Q: The target is a putative quinol monooxygenase from Zooshikella.

Target sequence: MKNIIVIAKVESLPEHLEYIQSELLKLVTASRQDTGVIKYDLHQNINNPCQFVFYEIWESEALLEEHEKQEHLKAFIKNTEQKLKSIEIEKLHKVEA

Starting minibinder: SEAEARKIIKKLNVDELEVLVAQLRAEIARLKAEGGEENERLAREYDNLLVLAILMRQIKETRDEKANQ

Folding the sequences together gives this model.
């Protein structure tokens, strides 16, 4: 089975930036403890400080699905529901050269 | 089953997801108010579906907004 790469882009509404960044950092800390996580890093766009990008690596799709059910992810989704401008998620396999 | 419900949720459009989110919130509140071990178990199952529906609504709203550019 191949590892799963996740690229998740989350853009905050400007008036909620400080709150959203705090929630994103809590999510990173908790998610790094989830079974199957290999990498879970948060990045901020240099030219758009409201836009953040998760770079994640998971051992399998099944373990990624278990992550999606964890209380910290559920709390994040509920707490940020009306404070985001956009959210995009891509699931990828690495293409070896 | 939960797996089948999740597949259905991923296919719904924004309007359908908005209706589903409202329905799930109401049903969870009802189950918790009635109480009891079975109702609490069912409320937890519906909460998992609620979170997925909220997330899918946001993703599809983003896609719809970009399609209108």
């Amino acid at each position: 089975m191949k590892n799963i790469i996740v690229i998740a882009k989350v853009e905050s509404l400007p008036e909620h930036l400080e709150y959203i960044q705090s929630e994103l950092l809590k999510l990173v800390t908790a998610s790094r403890q989830d079974t199957g996580v290999i990498k879970y890093d948060l990045h901020q766009n240099i030219n758009n400080p409201c836009q953040f990008v998760f770079y994640e690596i998971w051992e399998s799709e099944a373990l990624l699905e278990e992550h999606e059910k964890q209380e910290h992810l559920k709390a994040f989704i509920k707490n940020t529901e009306q404070k985001l401008k956009s959210i995009e998620i891509e699931k990828l396999h690495k293409v070896e050269a | 089953s939960e797996a089948e419900a999740r597949k259905i949720i991923k296919k719904l459009n924004v309007d359908e997801l908005e209706v589903l989110v409202a329905q799930l919130r109401a049903e969870i509140a009802r189950l918790k108010a009635e109480g009891g071990e079975e109702n609490e178990r069912l409320a937890r199952e519906y909460d998992n579906l609620l979170v997925l529906a909220i997330l899918m609504r946001q993703i599809k709203e983003t896609r719809d907004e970009k399609a209108n550019q």

All structures and outcomes here are computed, and none has been tested by experiment.

How does predicted binding shift, if at all, with the replacements E2D, R25A, L55P and R57E?

A: It shifts sharply downward, so the starting design stays the parent. The variant has no reliable placement on the target. In the parent, binder Arg25 and Arg57 form salt bridges with target Glu81, and Leu55 rests against target Ile77 and Ile89. Alanine removes a charge, glutamate reverses one, and proline probably disrupts helix 3.

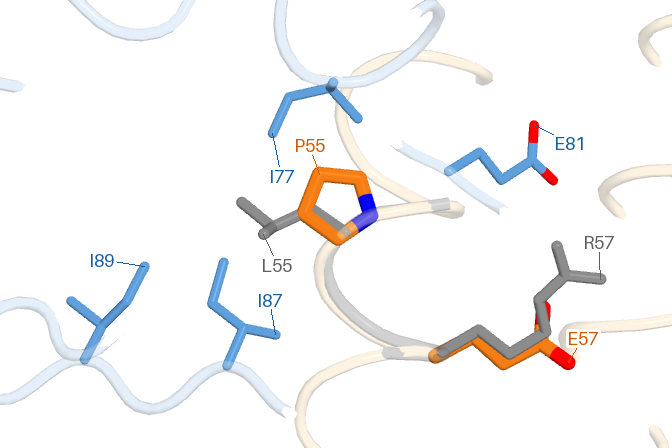
R57E and L55P overlaid on the parent's pose near target Ile77, Glu81, Ile87 and Ile89, with old side chains gray, new ones orange and target residues blue. These views use one predicted model apiece and draw its polar contacts as dashes; the discussion ignores those that don't recur across predictions.

Q: With Q58V and I59E, is the binder predicted to hold on as well as before?

A: No, far less well, and the parent stays. In helix 3, Val58 trades a hydrogen bond to the backbone of target Glu81 for contact with target Ile87. Binder Ile59 lay against target Ile89, which Glu59 only grazes. A charge beside this hydrophobic patch is a plausible culprit.

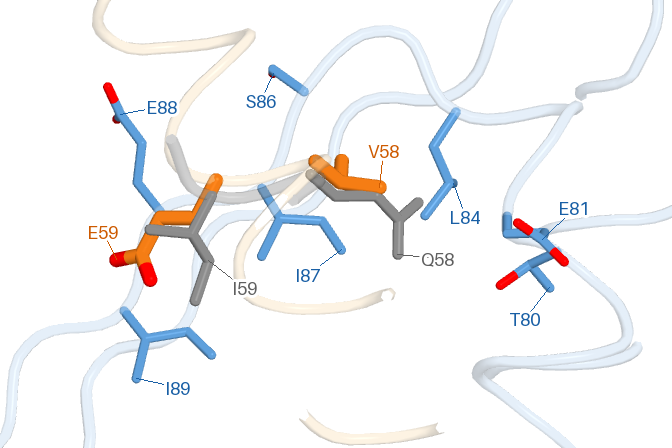
Q58V and I59E near target Glu81, Ile87 and Ile89.

Q: Do E2K, V51A and K66E improve predicted affinity?

A: No, it drops steeply, leaving no dependable pose. Binder Lys66 paired with target Glu88, which glutamate would repel, and Lys2 brings a like charge toward target Lys69. Alanine also shortens binder Val51, which touched target Lys74, Ile77 and Lys78. The effects can't be separated, and none is kept.

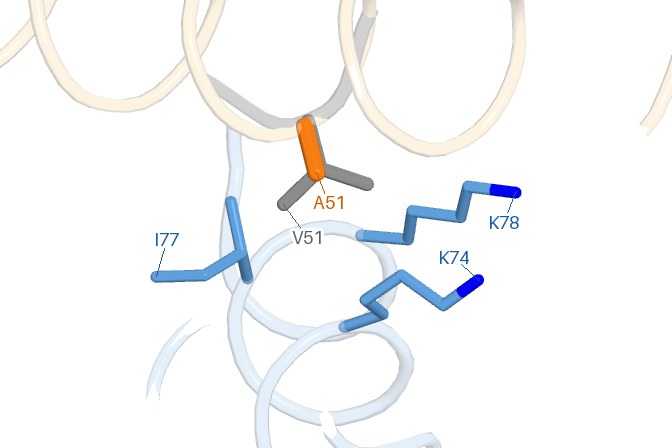
V51A overlaid on the parent's pose beside target Lys74, Ile77 and Lys78.

Q: Which way does modelled binding move with V21I, R44Y, I59V and E65A?

A: Far downward, and the parent stands. Only binder Ile59 had a firm contact, with target Ile89. Binder Glu65 just brushed target Lys85, while Val21 and Arg44 had no lasting partner. With no trustworthy pose, the contacts don't explain so large a loss.

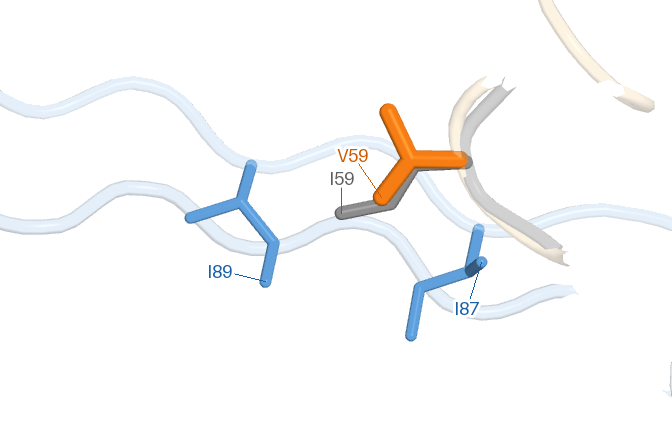
I59V overlaid on the parent's pose beside target Ile87 and Ile89.

Q: Is the grip expected to last with R25Y, V51G, I59T and K66L?

A: No, it weakens greatly, and the variant is dropped without a settled pose. The binder gives up the charges that paired with target Glu81 and Glu88, and puts a polar threonine by target Ile89. Glycine removes the side chain facing target Lys74, Ile77 and Lys78, and may loosen helix 3.

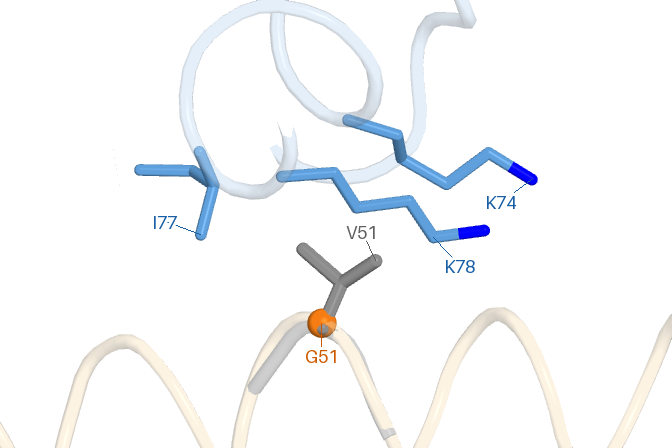
V51G overlaid on the parent's pose beside target Lys74, Ile77 and Lys78.

Q: Does computed affinity rise with E2Y, L50I, I54A and E65D?

A: No, it falls a long way, and the parent remains. No pose is convincing. Binder Glu2, Leu50 and Glu65 only skimmed the target, whereas Ile54 sat against target Ile77 and Glu81. Losing that hydrophobic bulk is a reasonable suspect.

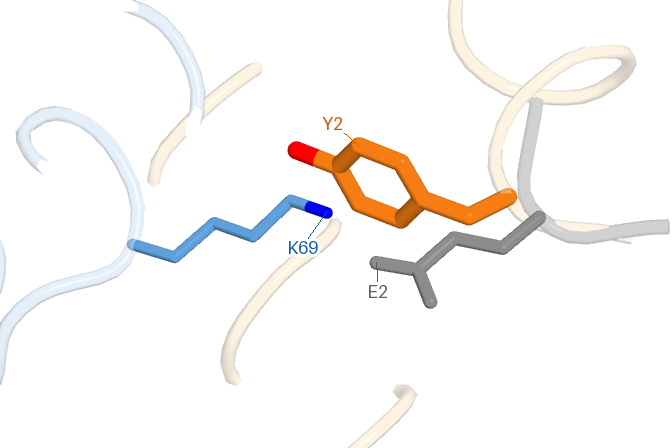
E2Y overlaid on the parent's pose near target Lys69.

Q: How does predicted binding respond to R25V, L50H and Q58T?

A: It falls sharply, again with no reliable pose or new parent. Binder Arg25 and Gln58 both engaged target Glu81. Valine cannot form the salt bridge, and threonine may be too short for the backbone hydrogen bond. Binder Leu50 had only a glancing contact with target Lys78.

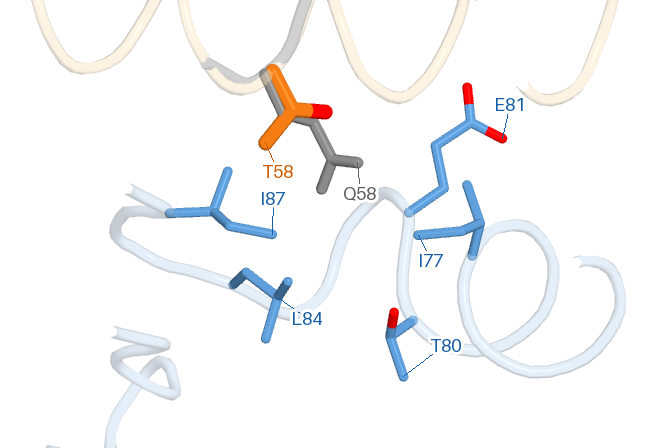
Q58T overlaid on the parent's pose near target Ile77, Glu81 and Ile87.

Q: Does the modelled hold survive Q23E, R44K and E61K?

A: Yes, it even improves, and this becomes the parent. None of these positions steadily touches the target before or after, so the effect seems indirect. Binder Leu55, Gln58 and Ile59 now meet target Ile87, while Gln58 loses its backbone hydrogen bond. Better hydrophobic packing may account for the gain.

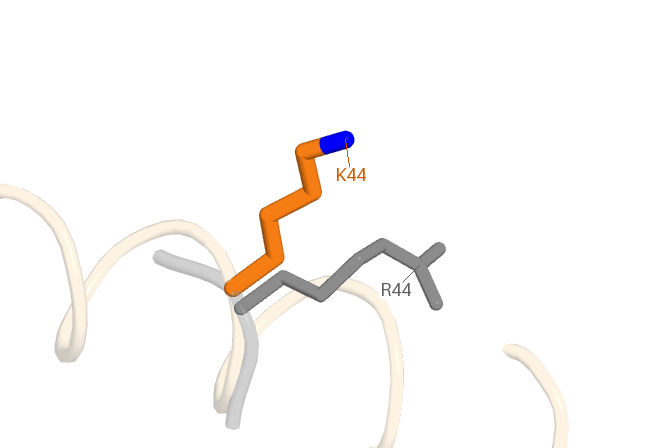
R44K, with no target residue near enough to be drawn.

Q: Is affinity predicted to improve with L20A, A22G, E27D and V51A?

A: Yes, and all of them carry forward. The helix 2 replacements lie away from the target. Binder Ala51 keeps contact with target Lys74 but leaves Ile77 and Lys78. Binder Arg6 gains a salt bridge to target Glu65, and Asp47 settles against target Lys74, though close to the like-charged Glu71. The smaller side chain may let helix 3 reseat, but it isn't tested alone.

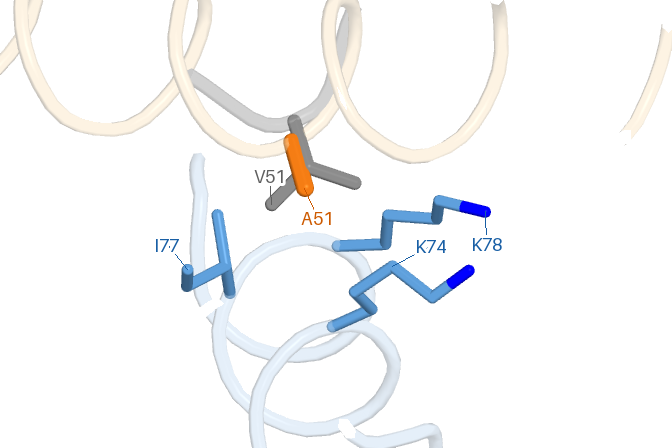
V51A beside target Lys74, Ile77 and Lys78.

Q: What shift in binding is computed for K44D and D47Q?

A: A large downward one, so the parent stays. Binder Asp47 formed salt bridges with target Lys74 and Lys78, whereas neutral Gln47 hardly reaches Lys74. Position 44 goes from slight contact to none that lasts, and binder Glu2 and Asn48 let go of target Lys69. Losing the acid between the lysines probably matters most.

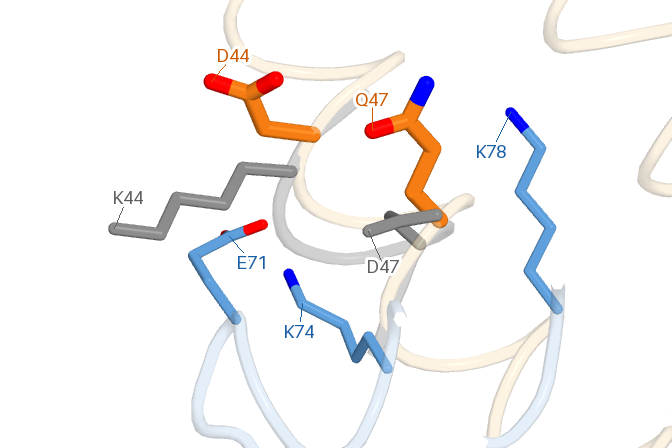
D47Q and K44D near target Glu71, Lys74 and Lys78.

Q: Is the binder expected to hold as well with L52K and Q58I?

A: Yes, and better, making this the parent. Binder Leu52 had no steady partner, but Lys52 forms a salt bridge with target Glu68. Binder Gln58, which had regained its hydrogen bond to the backbone of target Glu81, gives way to an isoleucine lying against Glu81 and Ile87. Either the charge pair or the hydrophobic contact could be responsible.

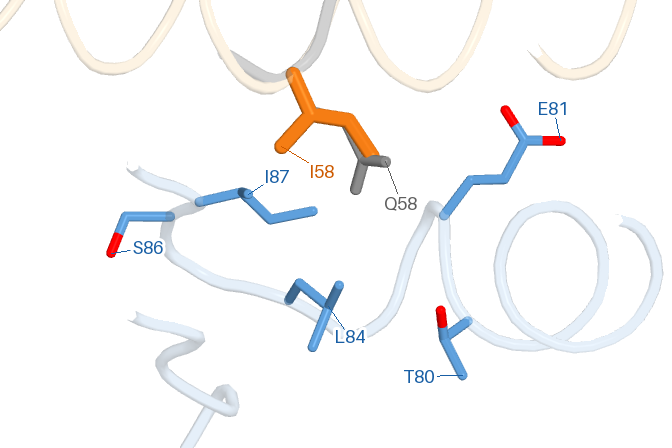
Q58I near target Glu81, Ser86 and Ile87.

Q: Do R25K, K44E, A51V and I58Q raise predicted affinity?

A: No, it drops, and they are discarded. Binder Lys25 still pairs with target Glu81. Position 44 swaps its salt bridge from target Glu71 to Lys74, with Glu71 now an unfavorable neighbor. Binder Val51 regains target Ile77 and Lys78, while Gln58 keeps only Ile87. Binder Glu2, Arg6 and Asn48 all lose target Lys69, suggesting that extra bulk at 51 may lift that end.

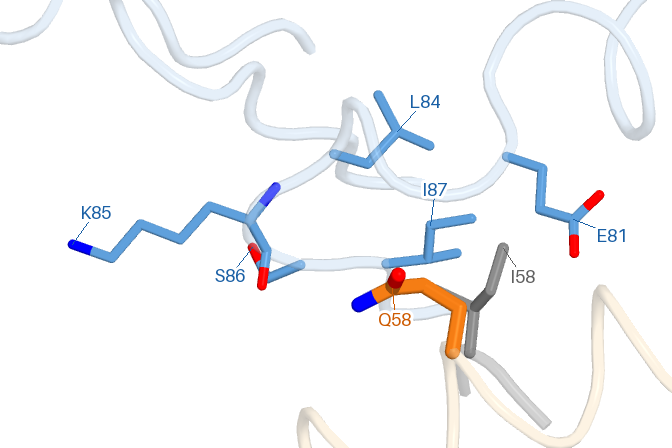
I58Q near target Glu81, Ser86 and Ile87.

Q: Where does modelled binding go with E2D, R63L and K66Y?

A: Steeply down, leaving the parent in place. Binder Asp2 preserves the salt bridge with target Lys69, though Arg6 loses its contact there, and Leu63 gives up a faint touch on target Ile89. Binder Tyr66 offers target Glu88 a hydrogen bond where lysine made a salt bridge, which may be a poor exchange.

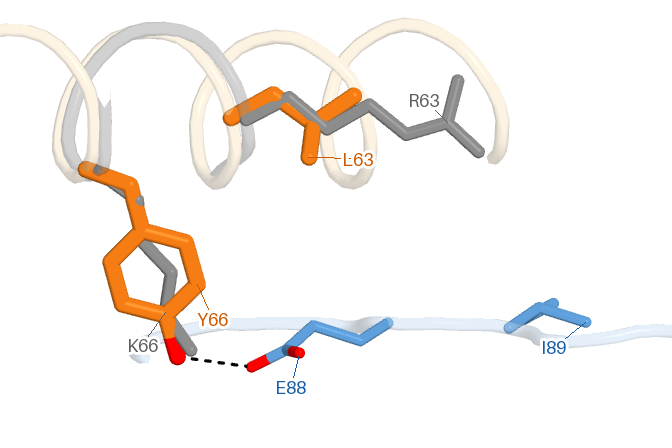
K66Y and R63L near target Glu88 and Ile89.

Q: Is the predicted hold as good with K44E and I59V?

A: Yes, about the same, so the parent is retained. Binder Val59 still reaches target Ile87 and Ile89, as isoleucine did. Binder Glu44 again trades pairing with target Glu71 for Lys74. With both charges nearby, this spot seems to accept either sign.

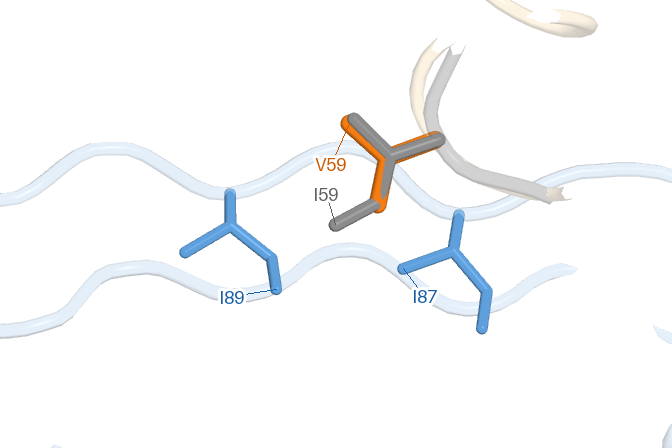
I59V beside target Ile87 and Ile89.

Q: Do L12M, E37P and K44E improve computed affinity?

A: No, it is essentially steady, and the parent is unchanged. Binder position 12, in a loop, and position 37, in helix 3, stay clear of the target. Binder Glu44 makes the same swap to target Lys74, further suggesting that K44E costs little.

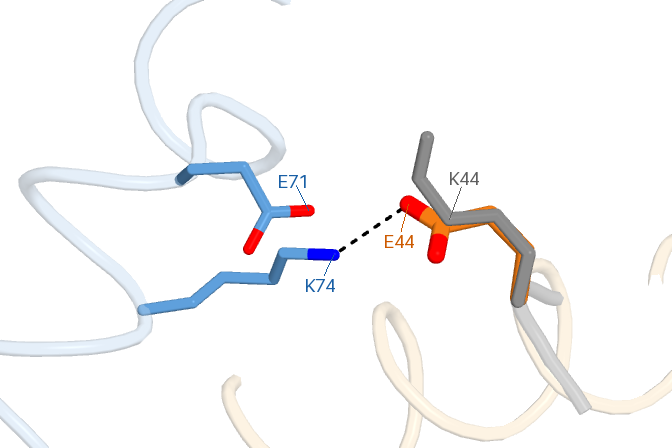
K44E near target Glu71 and Lys74.

Q: How is binding expected to shift with A51V, K52F, I58Q and I59V?

A: Strongly downward, and none is kept. Binder Phe52 loses the salt bridge to target Glu68, and Val59 now only skims target Ile87 and Ile89. Binder Val51 regains target Ile77 and Lys78, and Gln58 its backbone hydrogen bond, but these evidently don't compensate. This largely undoes the parent's latest replacements, which may explain the fall.

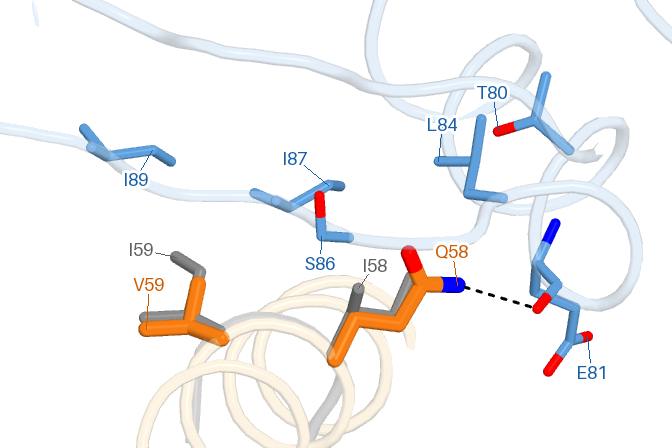
I58Q and I59V near target Glu81, Ile87 and Ile89.

Q: Does the binder keep its modelled grip with N48L, I58E, T62L and R63Q?

A: No, it holds far less well, with no credible pose, and the parent stands. Leucine cannot make binder Asn48's hydrogen bond to target Lys74. Binder Thr62 nestled along target Ser86, Ile87 and Glu88, bonding to the backbone of Ile87, and leucine lacks its hydroxyl. Binder Glu58 would face the like-charged target Glu81, while Arg63 had little contact to lose.

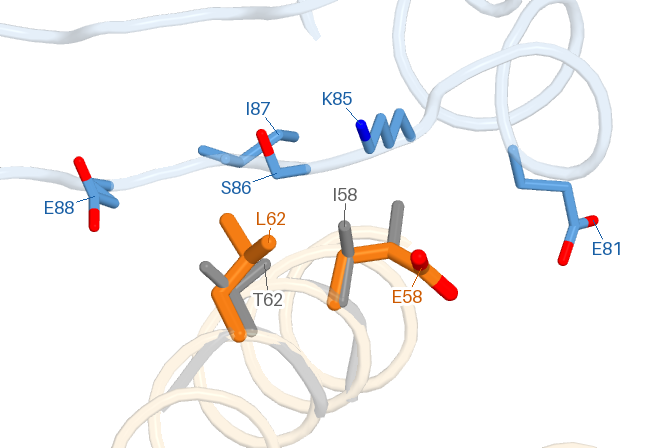
T62L and I58E overlaid on the parent's pose near target Glu81, Ser86, Ile87 and Glu88.

Q: Is predicted affinity higher with K11A, K44E, K52Y and I59V?

A: No, it is lower, and the parent remains. Binder Tyr52 and Arg6 both lose their pairing with target Glu68, Glu2 and Arg6 leave target Lys69, and Val59 keeps only target Ile87. K44E and I59V were tolerated together, and binder position 11 makes no steady contact, so suspicion falls on losing Lys52.

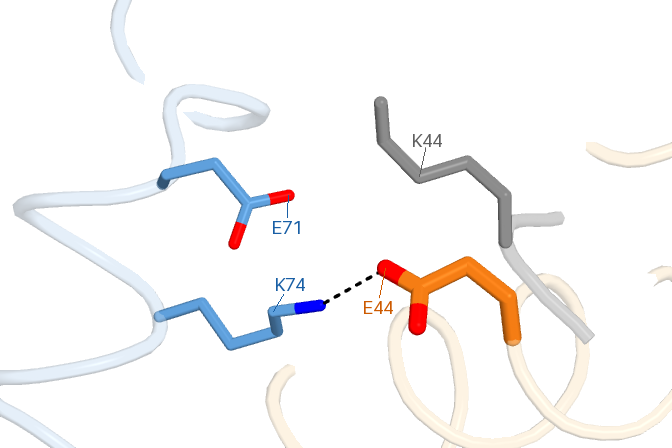
K44E near target Glu71 and Lys74.

Q: What happens to computed binding with D47Q, N48W, R57H and I58M?

A: It declines greatly, no pose is reliable, and the variant is set aside. The binder loses Asp47's charge beside target Lys74 and Lys78, and bulky tryptophan displaces Asn48, which hydrogen-bonded to Lys74. Methionine reshapes the contact with target Glu81 and Ile87, while binder Arg57 was by now marginal. Disrupting the lysine contacts is a plausible cause.

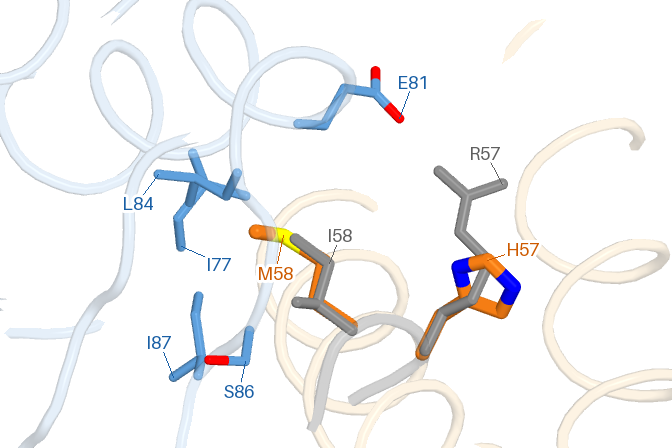
I58M and R57H overlaid on the parent's pose near target Ile77, Glu81 and Ile87.

Q: Which design comes out best overall?

A: The parent formed by L52K and Q58I, which also carries L20A, A22G, Q23E, E27D, R44K, V51A and E61K. Its predicted binding is far better than the start's, with a confidently modelled interface.

Final sequence: SEAEARKIIKKLNVDELEVAVGELRADIARLKAEGGEENERLAKEYDNLLAKAILMRIIKKTRDEKANQ

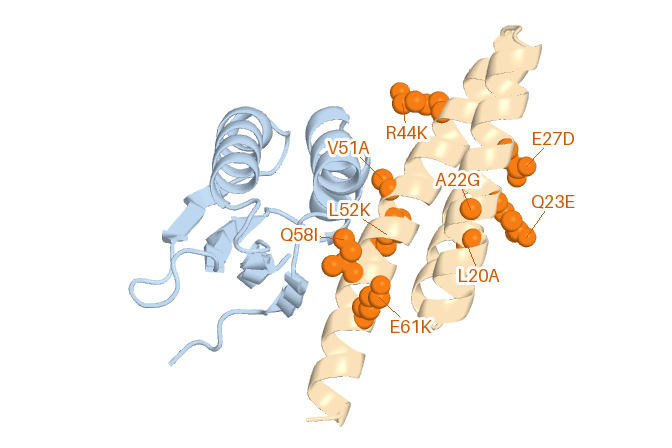
The final complex, with the target pale blue, the binder pale orange and side chains that differ from the start as orange spheres.

Q: What does this target want from a binder?

A: The predictions favor a hydrophobic face on helix 3, with binder Ile54, Leu55, Ile58 and Ile59 covering target Ile77, Ile87 and Ile89. Beside it, they favor a small residue at 51, the hydrogen-bonding Asn48, and Thr62 reaching the backbone of the target's strand.

Around that face they favor complementary charges: binder Asp47 for target Lys74 and Lys78, Glu2 for Lys69, Arg6 and Lys52 for Glu68, Arg25 for Glu81, and Lys66 for Glu88. Binder position 44 appears to accept lysine or glutamate, and 59 can sometimes take valine.

They disfavor acids at 58 or 59, proline or glycine within the contact face, aromatic residues at 52, and removing the charges at 47 or 66. Since the replacements always come in groups, these preferences are inferences.